# Side-chain swaps in a minibinder against a PucR family regulator

The target is a PucR family transcriptional regulator from Nocardioides faecalis.

Target sequence: MPPTFARIRRDLGRLLAGDGSLATAAVPGEAGQLREVLVVPLTVRSHTADDAEIRLLIEATVSHAHGGRIDRAELERIALGVVVPAAAAWVRRHPLSELQTAIDANPTLPAVEETARDQVAALGGDLVALTLVAGEHLLLSPSAEVIDGAR

Starting binder: YLEEIVEELAKKVENLEEFEKALEKLGEIVIKIGEMFGLSKFDIVKAMRALFYKLYEKAAEKFPELMLELGEKGEEVFREMKRKLRAR

Structure prediction before any mutation:
Amino acid sequence: MPPTFARIRRDLGRLLAGDGSLATAAVPGEAGQLREVLVVPLTVRSHTADDAEIRLLIEATVSHAHGGRIDRAELERIALGVVVPAAAAWVRRHPLSELQTAIDANPTLPAVEETARDQVAALGGDLVALTLVAGEHLLLSPSAEVIDGAR
Amino acid sequence: YLEEIVEELAKKVENLEEFEKALEKLGEIVIKIGEMFGLSKFDIVKAMRALFYKLYEKAAEKFPELMLELGEKGEEVFREMKRKLRAR
Repeated sequence: MPPTFARIRRDLGRLLAGDGSLATAAVPGEAGQLREVLVVPLTVRSHTADDAEIRLLIEATVSHAHGGRIDRAELERIALGVVVPAAAAWVRRHPLSELQTAIDANPTLPAVEETARDQVAALGGDLVALTLVAGEHLLLSPSAEVIDGAR
Repeated sequence: YLEEIVEELAKKVENLEEFEKALEKLGEIVIKIGEMFGLSKFDIVKAMRALFYKLYEKAAEKFPELMLELGEKGEEVFREMKRKLRAR
């Protein structure tokens, strides 16, 4: 029996949960050398200043400040610990209309990058780039009707 | 299954033009599958991005001398596929 919709659904579930989504890439470095970087996908869910719930997919492109082999777990921890809170704060400070314009037009998040760069550096990392990959307004956000029973 | 599609597409990549075509086909497949399963546009983009990186990694392994060009092309195609998805 060939693979069915159940296998495809499982594959989609794995991808959406972020399993194996870290990626190694290269960027230009010093003297024309390639520099190895880690691309860390981060999903950020927050409320805008005008109380709209949104979800962002951003990518933190990180490396170690002083070279060496990439430590994937360390760089992922740095990205999660610094970039997610910075992006969430950025969302909270802006109305949805402003964020929607950025989501539609812009592959970069300069304001969030500026906030996060020094903190990443303090942890021994280098925030090479911060990319807004996707965003959505979560319509029909019935927070008043949602009962908190999920973990 | 989706990774098998990526592997098949990667086998056909012999240069930058074939990489571009492979990504375009992959993007179309992901959009159609995502719509079939009722995924939001956000989730379709998330799945597409992950699979694009898998194809990129296979292509960059075959042609490490093209790593920067493959990366730039990948970003270009990804932006185009996002535009097509939003128009739907």

All structures and binding effects here come from computer modelling, not measurement.

## The target's first helix and the binder's outer contacts

The first variant is Y1E/K54F. Binder Y1 rests on target I8 and hydrogen-bonds through its backbone to D11, while K54 only grazes target L15. Predicted binding is essentially unchanged, so the starting design remains the baseline. E1 keeps the same contacts and F54 finds no steady partner, suggesting neither original side chain is essential.

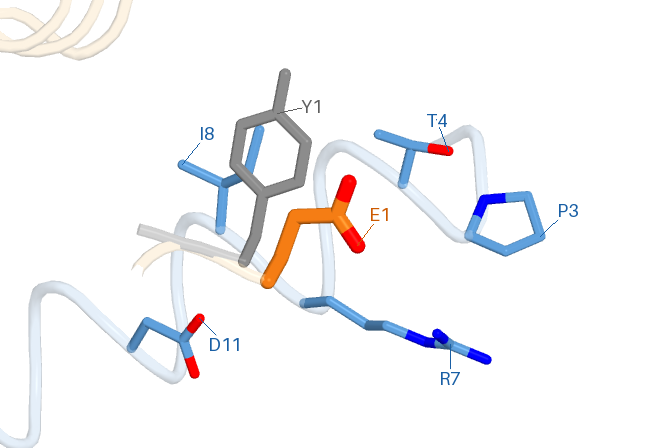
Y1E beside target I8 and D11, with the old side chain gray, the new one orange and target residues blue. Dashes in these pictures mark polar contacts in a single prediction; the text goes by what most predictions agree on, which may be fewer bonds.

Y1T/F37D/K46L also changes F37, which lies against target F5, I8, R9 and L12, and K46, which hydrogen-bonds to target T43 and the L16 backbone. This is a poorer predicted binder. D37 gains a salt bridge to R9 but leaves I8 and L12, L46 loses the hydrogen bonds, and T1 hardly makes contact. The salt bridge probably cannot repay those losses.

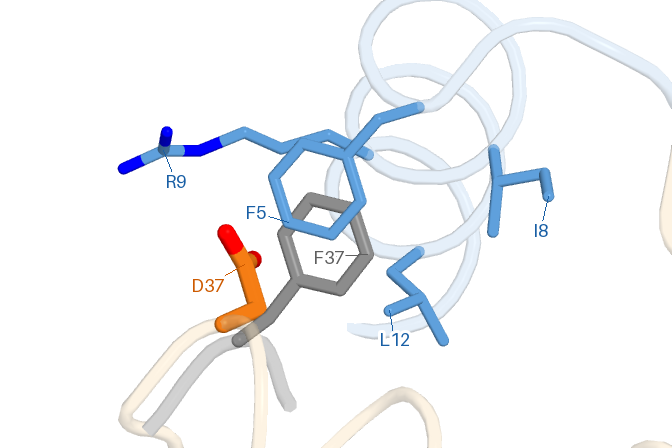
F37D among target F5, I8, R9 and L12.

In E4I/L68P, the old E4 brushes target R7, and L68 in helix 4 covers target V27, P28 and L34. The pair is predicted to destabilize the complex. Neither replacement holds a steady contact. Lost hydrophobic packing is a likely cause, and proline may also strain the helix.

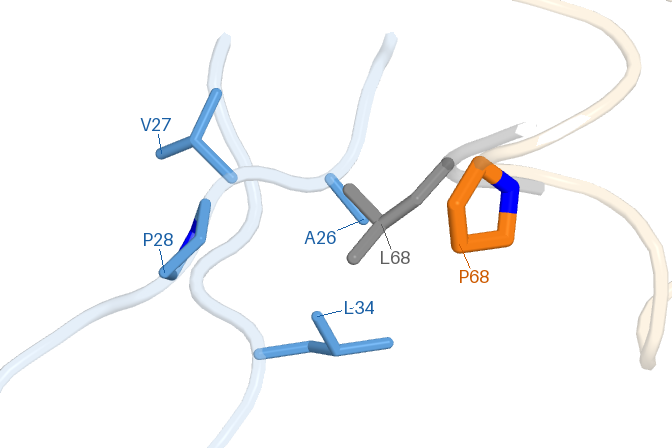
L68P near target V27, P28 and L34.

## Binder helix 3 against the target's strands

D43E/K46P/E57D replaces K46 along with D43, which forms a salt bridge to target R55, and E57, which hydrogen-bonds to the target's T24 backbone. The variant is predicted to bind about as well, and the baseline stays. E43 and D57 disengage, but the binder shifts, with P46 against target L16, P41 and L57. Fresh packing may offset the missing polar bonds.

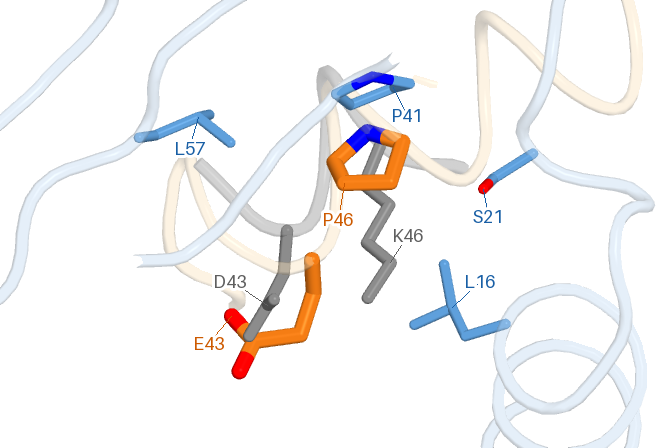
K46P and D43E near target L16, P41 and L57, with the old binder laid onto the new pose.

Next comes E4R/S40N/F42L. Binder E4 and S40 are peripheral, whereas F42 nestles among target R55 to L57 and A134 to E136. The result is predicted to bind much more weakly. R4 and N40 add no firm contacts, and L42 no longer reaches target L56 or L57. The smaller side chain probably underfills this site.

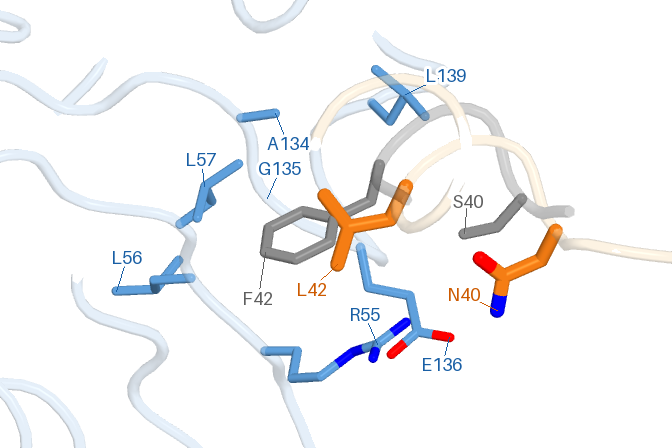
F42L and S40N by target R55, L56, L57 and A134 to E136.

F42I/E57D/L68Q revisits that site, the bond to target T24 and the patch around target L34. It too is a far poorer predicted binder. D57 and Q68 lose their contacts, yet I42 keeps the ring's neighbors and adds a backbone hydrogen bond to target E136. A branched side chain may fit less snugly than a flat ring, though the loss of L68 could share the blame.

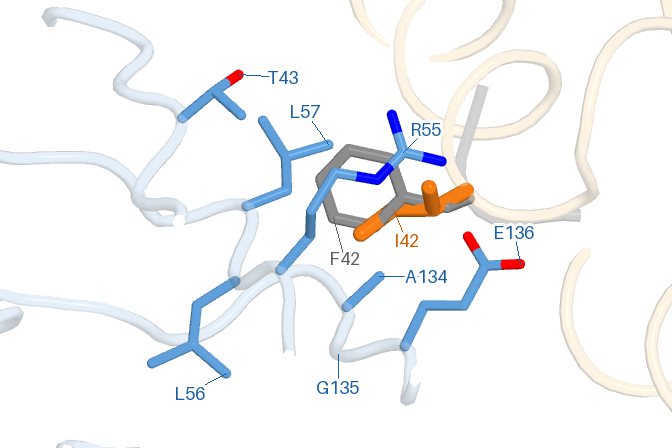
F42I between target R55 to L57 and A134 to E136.

With L51M/Y53F, the starting points are L51 on target L15, and Y53 on target A23 and V39, with a hydrogen bond to E59. This variant is predicted to bind more tightly and becomes the baseline. Both hydrophobic contacts persist, while binder I33 reaches target L12 and binder E57 pairs with target R72. The hydroxyl's bond is evidently dispensable. The helix may seat better, but the two swaps cannot be separated.

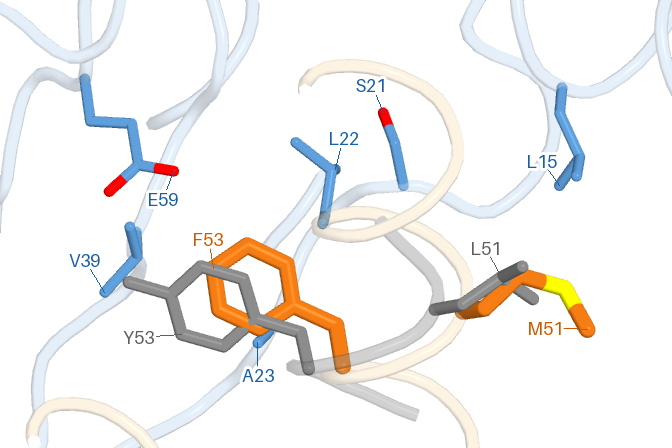
Y53F and L51M with target L15, A23, V39 and E59.

## The binder's first and last helices and the strand around target A25

L2R/V45F/Y56W alters L2, which contacts target D11 and L12; V45, which skims target L57, V133 and A134; and Y56, which leans on target A25 and bonds to the T24 backbone. It is predicted to destabilize the complex severely. No reliable binding arrangement emerges, so contacts cannot explain the result. Added bulk or a charge beside L12 could be responsible.

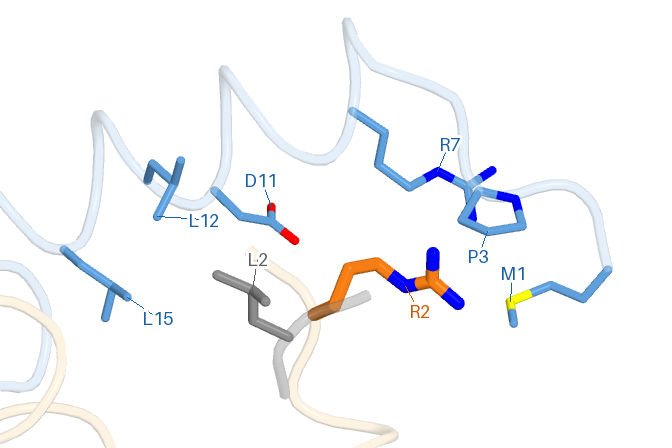
L2R near target D11, L12 and L15, with the variant laid onto the earlier design's pose.

In K54L/M67K/R86K, binder M67 lies on target A25 and A26, while K54 is marginal and R86 currently has no steady partner. A better predicted binder results, and all three swaps carry forward. K67 keeps the packing, extends to target T24 and forms a salt bridge with E36, whereas L54 and K86 do little directly. Lysine plausibly suits this spot because its hydrocarbon stem covers the strand while its tip meets an acid.

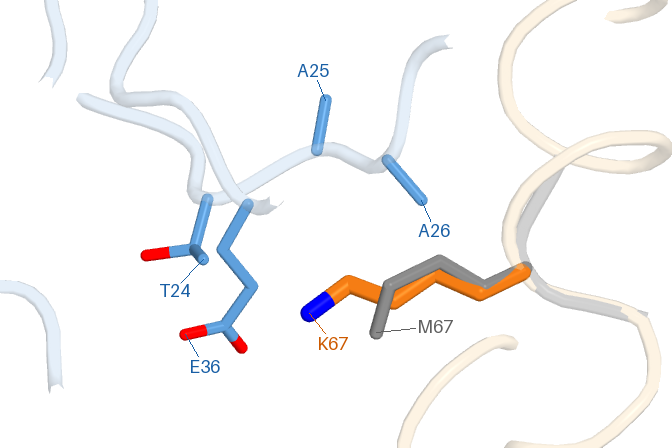
M67K alongside target T24, A25, A26 and E36.

E3D/E80K changes two binder residues with no lasting hold on the target. Predicted binding stays level, and neither swap is kept. The replacements also stay out of contact, which likely explains the indifference.

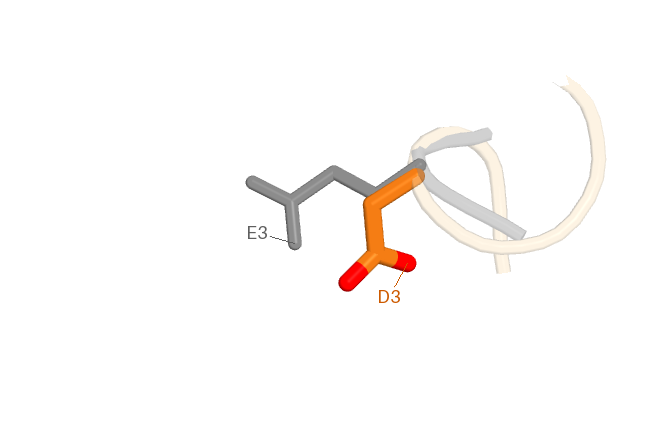
E3D, with no target residue close enough to be drawn.

E3D/G71Y pairs the same helix 1 swap with one at a helix 4 glycine that also lacks target contacts. The combination is predicted to stabilize the complex and is the new baseline. Y71 settles onto target A25 and V39, and binder A50 gains a backbone hydrogen bond to target S21, although binder L68 loosens from L34. Since D3 still touches nothing, the likely gain is a ring covering unused hydrophobic surface.

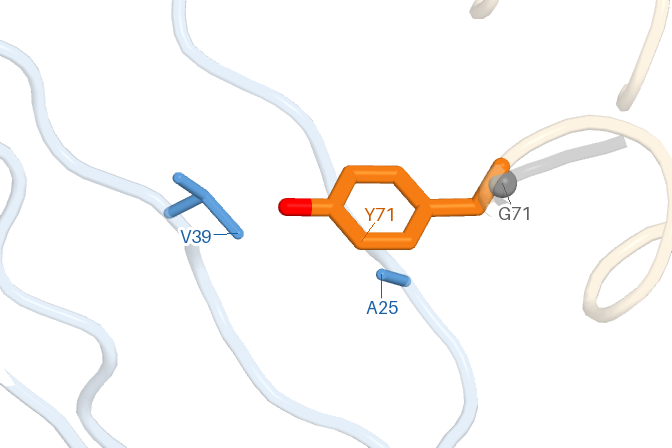
G71Y against target A25 and V39.

Y1F/L68N/Y71I replaces that ring, the now loosely held L68, and Y1, which spans target P3, R7 and I8. It is predicted to bind more weakly. F1 preserves its contacts and N68 remains marginal, but I71 leaves target A25 and V39, and binder K67 slips off T24 and A25. Isoleucine is probably too short to stand in for tyrosine.

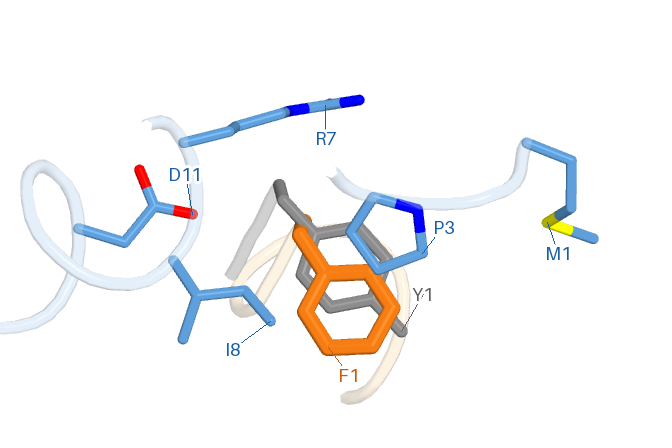
Y1F beside target P3, R7, I8 and D11.

## Around target L15, L16 and E59

For I33L/K46E, the original I33 contacts target L12, and K46 bonds to target T43 and the L16 backbone. The variant is a much poorer predicted binder. L33 moves to target I8, E46 keeps the T43 bond but loses the one to L16, and binder A50 parts from target L15 and S21. A negative charge may suit the backbone carbonyl of L16 badly, which would fit the earlier tolerance of uncharged proline in a shifted pose.

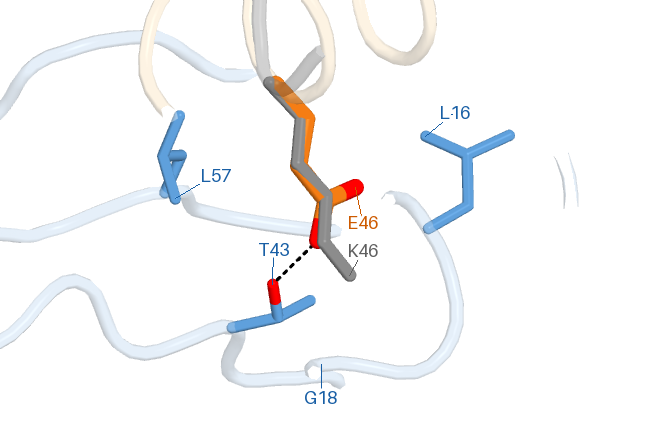
K46E near target L16, G18 and T43.

A47S/R49Q/Y71Q involves A47, at the edge of target L15 and L16; R49, salt-bridged to target E59; and Y71, on target A25 and V39. These swaps are predicted to destabilize the complex. S47 stays marginal, Q49 offers E59 only a hydrogen bond, and Q71 trades V39 for A26. Binder K67 also loses its bridge to target E36. Weaker charge pairing and the missing ring may both contribute.

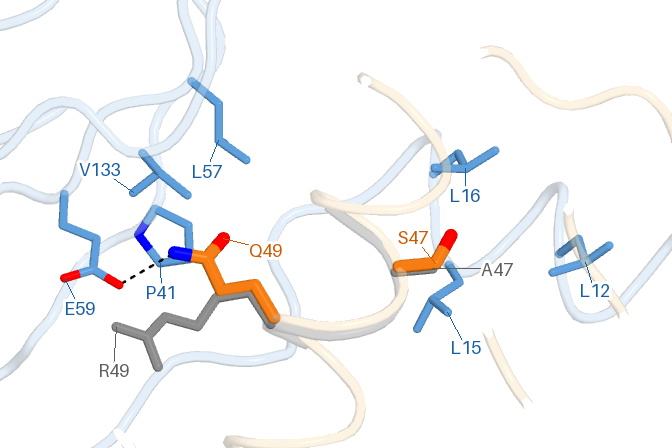
R49Q and A47S with target L15, L16, P41 and E59.

A47S/Y56L/F78H repeats the serine swap and replaces Y56, which lies along target A23 and T24, and F78, which rests on target V133. It is predicted to bind far more weakly. The model cannot place this binder with confidence, leaving the cause uncertain. Both variants that replace Y56 behave this way, hinting that its ring and backbone-directed hydrogen bond help position the binder.

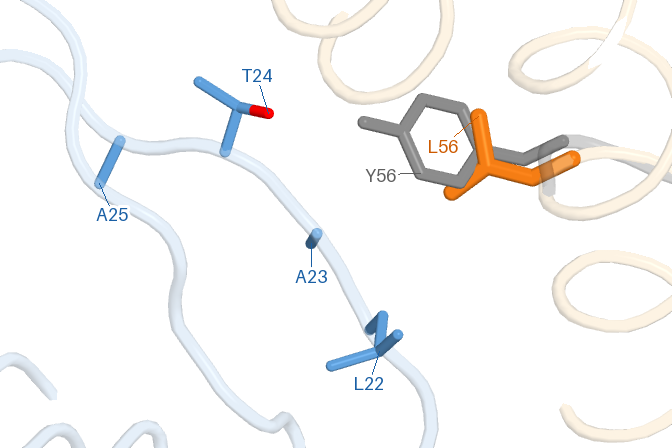
Y56L by target A23, T24 and A25.

In A50G/E75G, binder A50 sits against target L15 and bonds to S21, while E75 lies near the like-charged target E59. The pair is predicted to destabilize the complex greatly. G75 removes the possible repulsion, but G50 scarcely reaches L15, and binder E57 loses target R72. Losing a snug methyl group and adding flexible glycines to two helices probably outweighs any electrostatic relief.

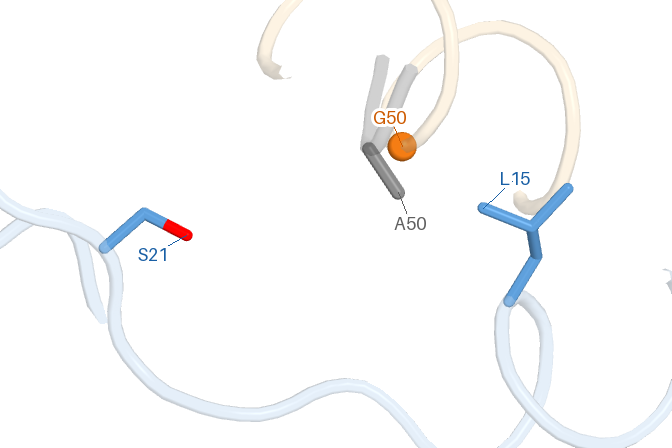
A50G next to target L15 and S21.

## What this target wants from a binder

The best design carries E3D/L51M/Y53F/K54L/M67K/G71Y/R86K and is predicted to bind much more tightly than the start.

Final binder: YLDEIVEELAKKVENLEEFEKALEKLGEIVIKIGEMFGLSKFDIVKAMRAMFFLLYEKAAEKFPELKLELYEKGEEVFREMKRKLKAR

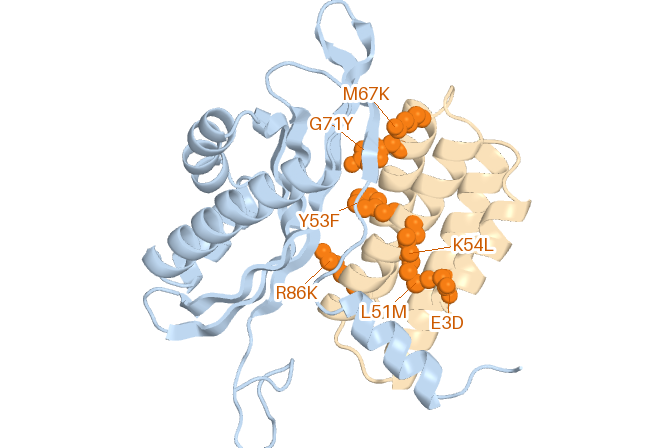
The final complex, with the target pale blue, the binder pale orange and side chains that differ from the start as orange spheres.

The predictions favor hydrophobic cover for the target's first helix, from binder L2, I33, F37, A50 and M51. On the strands they favor aromatic rings: binder F42 between target L57 and A134, F53 and Y71 around V39, Y56 along T24, and F78 on V133.

Around that packing, they favor positive binder side chains with defined partners: K46 at the target's L16 backbone, R49 at E59 and K67 at E36. Binder E57 pairs with target R72, though it and D43 can be replaced when the pose adjusts. Binder positions 3, 54 and 80 appear permissive.

The modelled results argue against shrinking the rings, placing acids at binder positions 37 or 46, or introducing helical glycines. Because every variant combines swaps, these preferences for individual positions remain inferences.